The target is an RNA-binding protein from the TACK group, possibly just one domain of it.

Target sequence: MFYVAPVEVLETVKVVAVTSQGCIAETLDGHAVNIGSCDAEPGDFISALVDQKVKERAELMNPTN

Starting antibody Fv, with heavy (HC) and light (LC) chains each numbered sequentially: VH: DVQLQESGPGLVKPSQSLSLTCTVTGYSITRSSVWNWIRQFPGNELEWMGYIYYNGNTNYNPSLKSRISITRDTSKNQFFLQLNPVTTEDTATYYCARNSHDNGAFAYWGQGTLVTVSA VL: DIKMTQSPSLMSASPGEKVTMTCSASSSIKEVYWYQQKPRSSPKPWIYLTSNLASGVPARFSGSGSGTSYSLTISSMEAEDAATYYCQQDYGGLFTFGAGTKLEIK

Co-folded model of the target and the binder:
């Protein structure tokens, strides 16, 4: 069994906040994620790598429609 | 202003390697964003080939996966395309491009460079 | 892998005509992007996230759609709108373009 790398997918996301710890963005399907460094402002849409494990945990904790 | 410029040989023989450089000015390729190679065939069809993310991670079009490599030299603010081996079907205009930071589209393109693969 | 099919491949319109072109995905996707390309130029963003006009795009353009079916509409054709239009999807971190619709002025 070989090592399985983290699953990151490039998605268009909406920047919600720019912080010293990274940019906080919302995925189009409604998940909040830290995407690291970005050169954007709140309200901007950018392409960023999104950790799919973070989205899966959010779905389990707060299942929605 | 962000500018991208493609460079490299315009003629390559079949079975050899195609190597192109994108030189970026006005923005650091390690600061942010997605750095792409896109090609346009003589029939005007567009194909996304792959990217290098600002953190160095790469992703490739599955149709090219065994033949493509995208790398960078951060000290020169350049990223590179290597496609090996090539056939005449790889004849195209090659663009480097960056995604927009305010709408996600491919917003910044180089002028494009024609590469002809011919015996 | 998602295939994008654009229709028609070629069309003509007179000034003032309404123009509609379509883009179909082989499976359901979330959003599309549209690009305008004129000869000897790189593609330009035209419509992002299905329905939002890129900066500088005239208000006569609109985009719509969902699932597998998307469209670009020009409410009243202008000569400057003659170009090739490409749709593009980004589902799953892969980018796929349609083959383009070439729009000519009559």
């Amino acid at each position: 069994m070989f090592y399985v790398a983290p699953v990151e997918v490039l998605e268009t996301v909406k920047v919600v906040a720019v912080t010293s710890q990274g940019c906080i963005a919302e995925t189009l399907d409604g998940h909040a994620v830290n995407i690291g460094s970005c050169d954007a402002e709140p309200g901007d849409f950018i392409s960023a790598l999104v950790d799919q494990k973070v989205k899966e945990r959010a779905e389990l904790m707060n299942p929605t429609n | 202003d962000v500018q991208l410029q493609e460079s490299g040989p315009g003629l390559v023989k079949p079975s050899q390697s195609l190597s192109l450089t994108c030189t970026v000015t006005g923005y650091s390729i390690t600061r942010s964003s997605v750095w792409n190679w896109i090609r346009q065939f003589p029939g005007n069809e567009l194909e996304w080939m792959g990217y290098i993310y600002y953190n160095g991670n790469t992703n490739y079009n599955p149709s090219l996966k065994s033949r493509i490599s995208i790398t960078r030299d951060t000290s020169k603010n350049q990223f590179f395309l290597q496609l090996n081996p090539v056939t005449t079907e790889d004849t195209a205009t090659y663009y480097c491009a960056r995604n927009s930071h305010d709408n996600g589209a491919f917003a910044y393109w180089g002028q494009g460079t024609l590469v002809t693969v011919s015996a | 892998d998602i295939k994008m099919t654009q229709s028609p491949s070629l069309m003509s319109a007179s000034p003032g005509e309404k123009v509609t072109m379509t883009c179909s995905a082989s499976s359901s996707i979330k959003e599309v992007y549209w690009y305008q390309q004129k000869p000897r130029s790189s593609p330009k963003p035209w419509i992002y996230l299905t329905s939002n006009l890129a900066s500088g795009v005239p208000a006569r353009f609109s985009g719509s759609g969902s699932g597998t079916s998307y469209s670009l509409t020009i409410s009243s054709m202008e000569a400057e709108d003659a170009a090739t239009y490409y749709c593009q999807q980004d589902y799953g971190g892969l980018f796929t373009f349609g083959a383009g619709t070439k729009l000519e002025i009559k």

All structures and binding effects here are computed, not measured.

Q: Is the substitution HC N57V likely to hurt the interaction with the target?

A: No, it is predicted to help, and the variant becomes the template, the design that later rounds build on. In CDR-H2, asparagine only grazes target E8 and L49. Valine packs against that leucine, probably a better match for its nonpolar surface. HC N99 also gains a hydrogen bond to target S47.

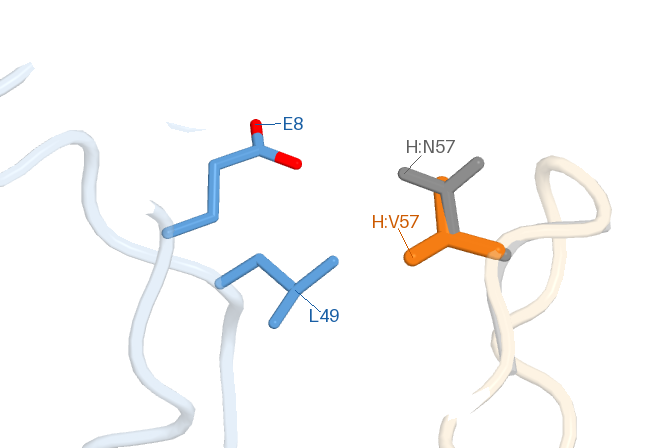
HC N57V near target E8 and L49, with the old side chain gray, the new one orange and target residues blue. Only one of the repeated predictions is pictured each time, with dashes for its possible hydrogen bonds; some don't hold up in repeat predictions, and the text doesn't count them.

Q: Up, down or flat: how does HC V57N with LC G93Y affect binding?

A: Sharply down, by prediction. No reliable pose emerges. The valine that packed on target L49 is gone, and tyrosine replaces a CDR-L3 glycine that brushed target V9 and L10. Since the starting design accommodates HC N57, crowding by the tyrosine is the likelier problem.

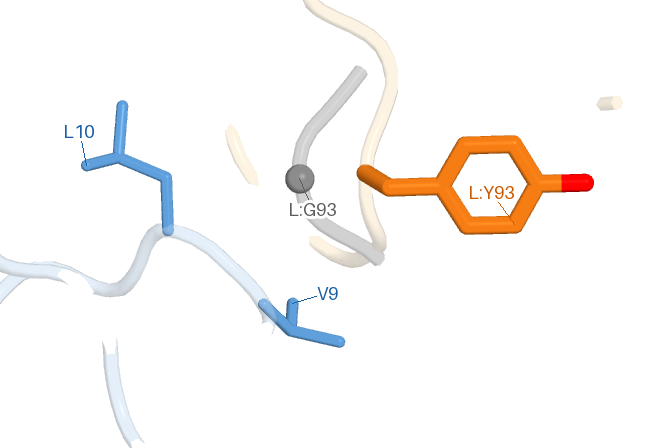
LC G93Y, overlaid on the template's pose, near target V9 and L10.

Q: Were the binder to carry LC L49F, how would it fare against the template?

A: Far worse in the model. This CDR-L2 leucine rests against target T12 and F45, and with phenylalanine the binder cannot be placed confidently. The rigid ring may not fit there.

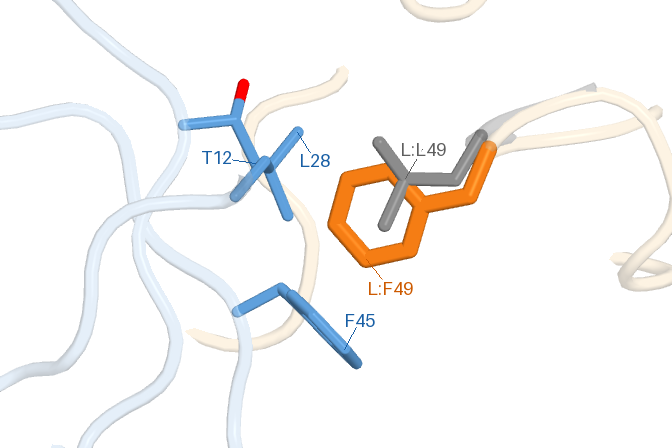
LC L49F, overlaid on the template's pose, near target T12, L28 and F45.

Q: Would LC L49I weaken the interaction?

A: No, predicted binding stays about the same, and the template keeps leucine. Isoleucine makes the same contacts with target T12 and F45, suggesting that a nonpolar side chain of this size suffices.

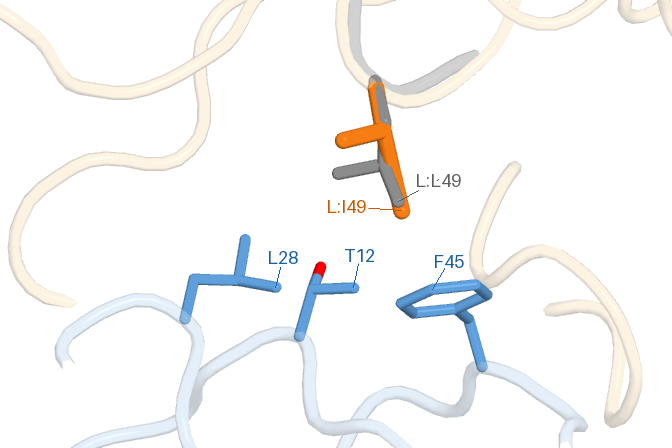
LC L49I near target T12, L28 and F45.

Q: Does HC Y53W with LC L49G move binding up, down or neither?

A: Predicted binding drops steeply. HC Y53 packs on target L10, A48 and L49 and hydrogen-bonds to the backbone of the last. Tryptophan lacks its hydroxyl, while glycine removes the LC side chain covering target T12 and F45. No dependable pose remains, and either substitution could be responsible.

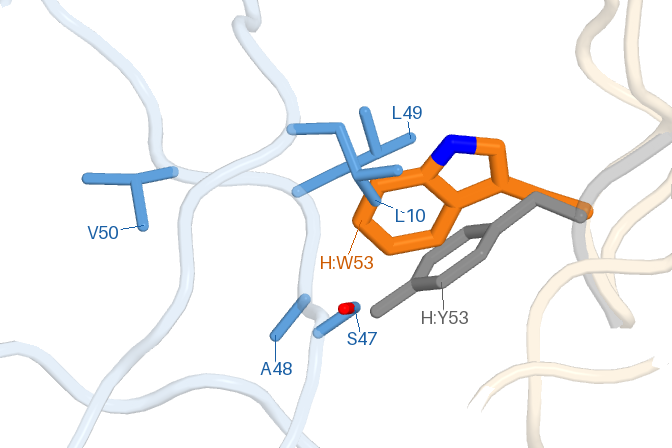
HC Y53W, overlaid on the template's pose, near target L10, A48 and L49.

Q: How would HC Y51D with HC V57S compare with the template?

A: It is expected to bind much less well. These CDR-H2 residues cover target L10 and L49, respectively, and the variant has no convincing pose. Small polar side chains probably suit the leucines poorly, though the two effects cannot be separated.

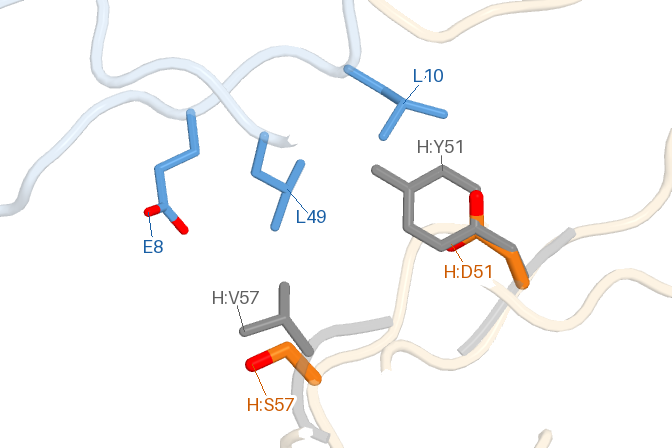
HC Y51D and V57S, overlaid on the template's pose, near target E8, L10 and L49.

Q: Is HC N103V likely to harm binding?

A: Yes, it is predicted to weaken it. Both residues form a backbone hydrogen bond with target F45, so the contacts leave the loss unexplained. Branched valine might favor a different CDR-H3 shape.

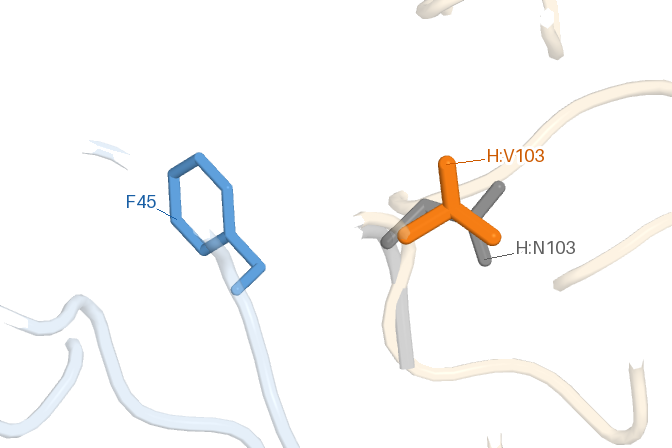
HC N103V beside target F45.

Q: Up, down or flat for HC V34F?

A: Far down, as modelled. The CDR-H1 valine sits against target L10 and S47, whereas phenylalanine yields no trustworthy pose. The space may be too tight for a ring.

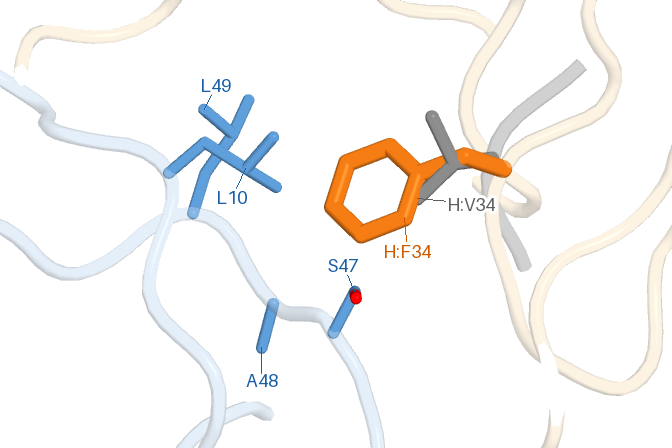
HC V34F, overlaid on the template's pose, near target L10, S47, A48 and L49.

Q: With HC Y54S, how would the binder fare?

A: Likely much worse than the template. This CDR-H2 tyrosine packs on target S37 and hydrogen-bonds to its backbone. Serine leaves the pose uncertain, perhaps because the ring supports this edge of the interface.

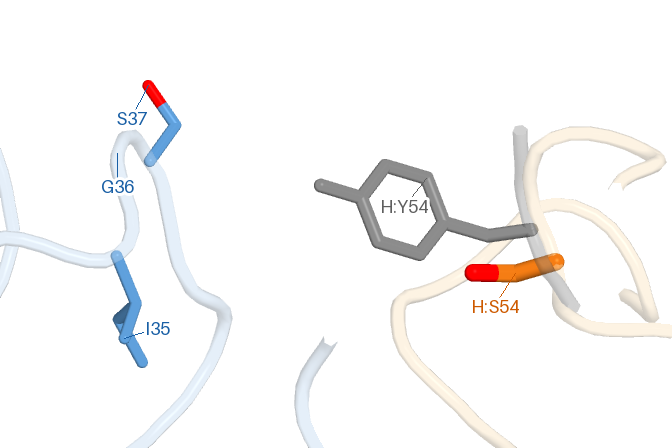
HC Y54S near target I35, G36 and S37.

Q: Would HC R31H with HC V57F hurt the interaction?

A: Yes, predicted binding falls. The CDR-H1 arginine forms a salt bridge with target D39 and a backbone hydrogen bond with target S37, and histidine is shorter and mostly neutral. Phenylalanine adds bulk where valine met target L49. With no reliable pose, neither can be singled out.

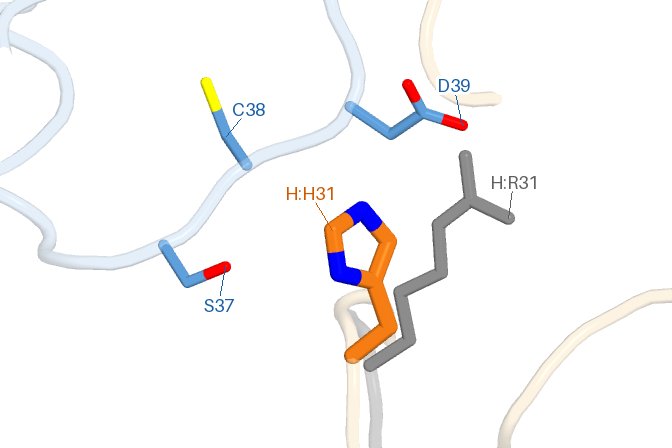
HC R31H near target S37, C38 and D39.

Q: Which way does HC S32F with LC Y33W move binding?

A: Up, according to the prediction, and both enter the template. In CDR-H1, serine hardly reaches target S37, C38 and D39, while phenylalanine packs on target C38, I46 and A48. In CDR-L1, tryptophan trades tyrosine's hydrogen bond to target T12 for packing against it.

The added nonpolar contact plausibly outweighs several costs: HC Y54 loses its bond and packing with target S37, HC N99 loses its bond to target S47, and HC D102 lies near the like-charged target D44. Neither substitution is tested alone, so the credit is shared.

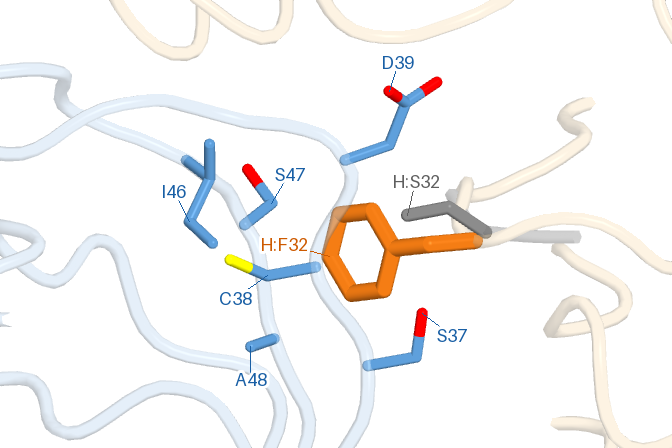
HC S32F near target C38, I46 and A48.

Q: How would a binder carrying LC D90T compare with this template?

A: It is expected to bind better, and it becomes the template. The CDR-L3 aspartate hydrogen-bonds to target T12, which threonine only skims, so the contacts do not explain the gain. Removing a negative charge near target E11 may help.

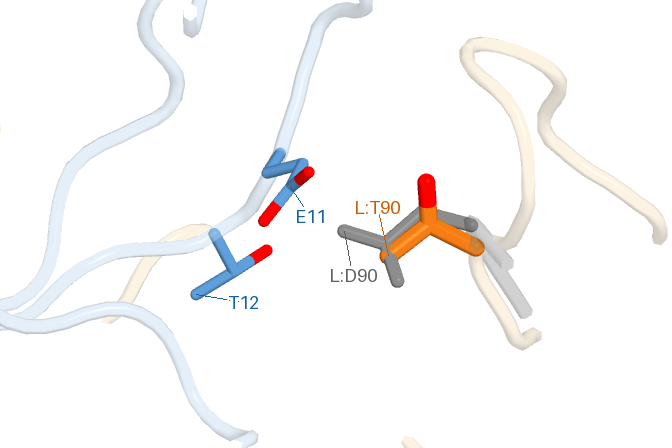
LC D90T near target E11 and T12.

Q: Is HC Y54I likely to weaken binding?

A: Yes, greatly, in the model. Tyrosine now only brushes target S37, and isoleucine makes no lasting contact. So small a difference hardly explains the loss. Given the serine result too, the ring may help shape the binder's own loops.

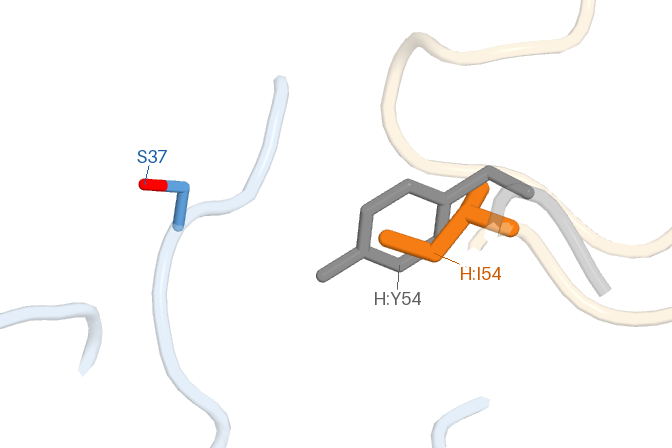
HC Y54I near target S37.

Q: Does HC Y27E send binding up, down or neither?

A: Steeply down, by prediction. This CDR-H1 tyrosine packs on and hydrogen-bonds to target D39. Glutamate holds no stable contact and is probably repelled by that aspartate.

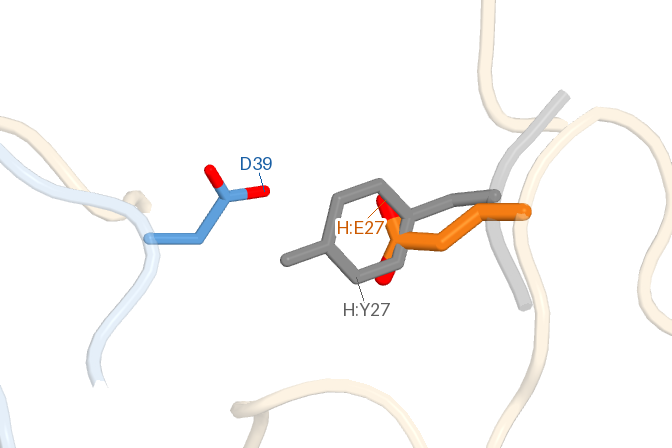
HC Y27E near target D39.

Q: Were the binder to carry HC R31Y and LC L49I, how would it fare?

A: Likely far worse than the template. No firm pose is found. Tyrosine cannot replace arginine's salt bridge to target D39, while isoleucine takes over from the leucine on target F45. LC L49I was neutral on an earlier template, which points toward the lost arginine.

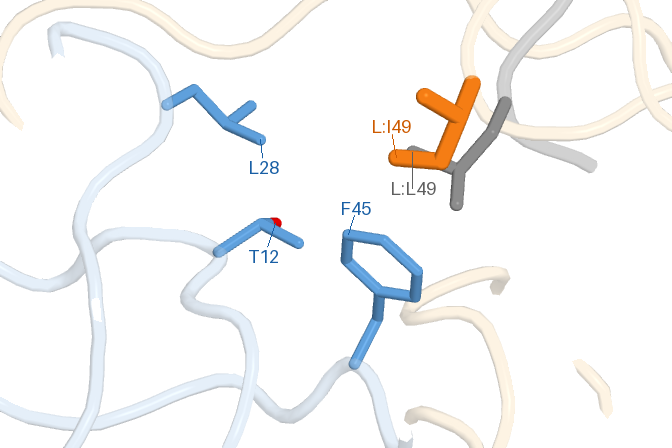
LC L49I near target T12, L28 and F45.

Q: Would HC R31K with HC Y53W hurt the interaction?

A: Yes, a large loss is predicted. Lysine keeps the charge facing target D39 but has less reach and fewer hydrogen-bond donors. Tryptophan again alters the ring on target L10, A48 and L49 and removes its hydroxyl. The pose is unresolved, and either could be the cause.

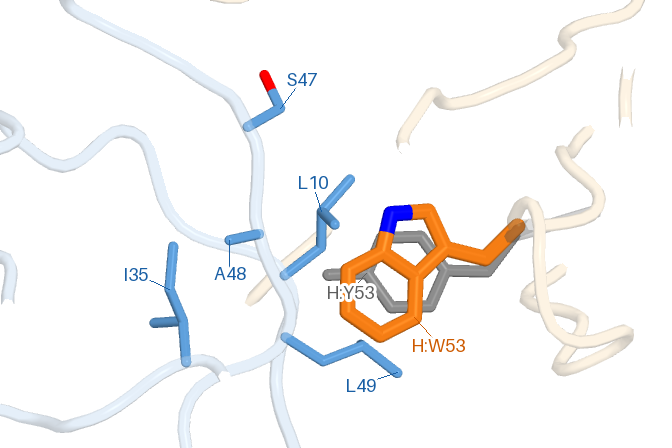
HC Y53W, overlaid on the template's pose, near target L10, A48 and L49.

Q: Up, down or flat with HC V34T?

A: Far down, as computed. Threonine resembles valine in shape but swaps a methyl for a hydroxyl, and packing on target L10 and S47 fades to a light touch. Together with the phenylalanine result, this suggests a site that needs something both small and nonpolar.

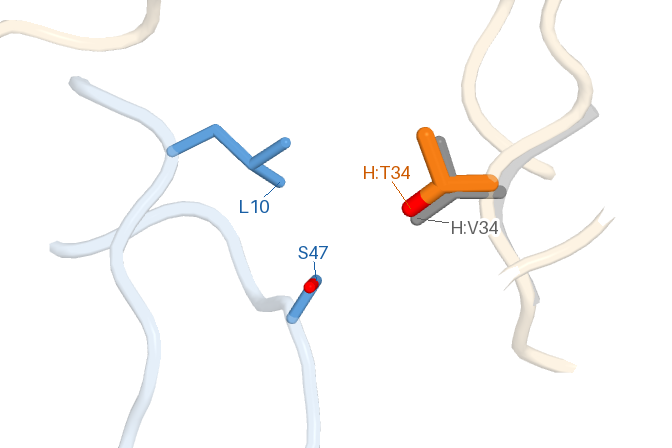
HC V34T near target L10 and S47.

The best design is the template from round 12, carrying HC S32F, HC N57V, LC Y33W and LC D90T. It has a confidently modelled interface and is predicted to bind far better than the starting design.

Final sequence: VH: DVQLQESGPGLVKPSQSLSLTCTVTGYSITRFSVWNWIRQFPGNELEWMGYIYYNGVTNYNPSLKSRISITRDTSKNQFFLQLNPVTTEDTATYYCARNSHDNGAFAYWGQGTLVTVSA VL: DIKMTQSPSLMSASPGEKVTMTCSASSSIKEVWWYQQKPRSSPKPWIYLTSNLASGVPARFSGSGSGTSYSLTISSMEAEDAATYYCQQTYGGLFTFGAGTKLEIK

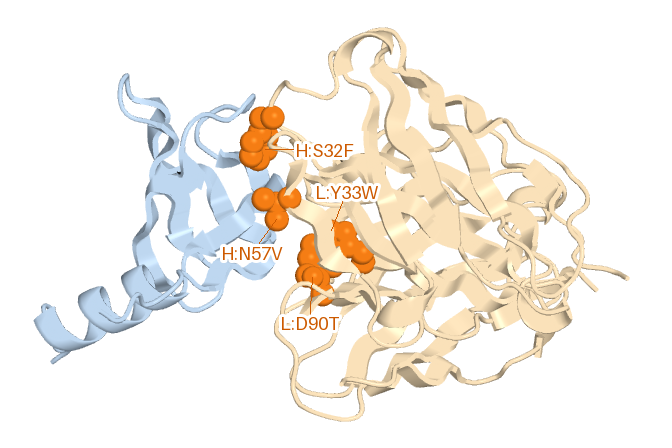
The final complex, with the target pale blue, the binder pale orange and the side chains that differ from the start as orange spheres.

The predictions favor close nonpolar cover of the target's strands. Target L10, S47, A48 and L49 are met by small valines at HC 34 and 57, tyrosines at HC 51 and 53, and LC F95. A leucine-sized side chain at LC 49 suits target F45. HC F32, against target C38, I46 and A48, and LC W33, against target T12, are favored as a pair.

The favored polar anchors are HC Y27 and R31 on target D39, and backbone hydrogen bonds from HC 102–104 to target F45. The models also prefer tyrosine at HC 54, asparagine over valine at HC 103, and threonine over aspartate at LC 90.

They argue against negative charge facing target D39, aromatic bulk at HC 34, LC 49 and probably LC 93, and polar replacements for the side chains covering the target's leucines.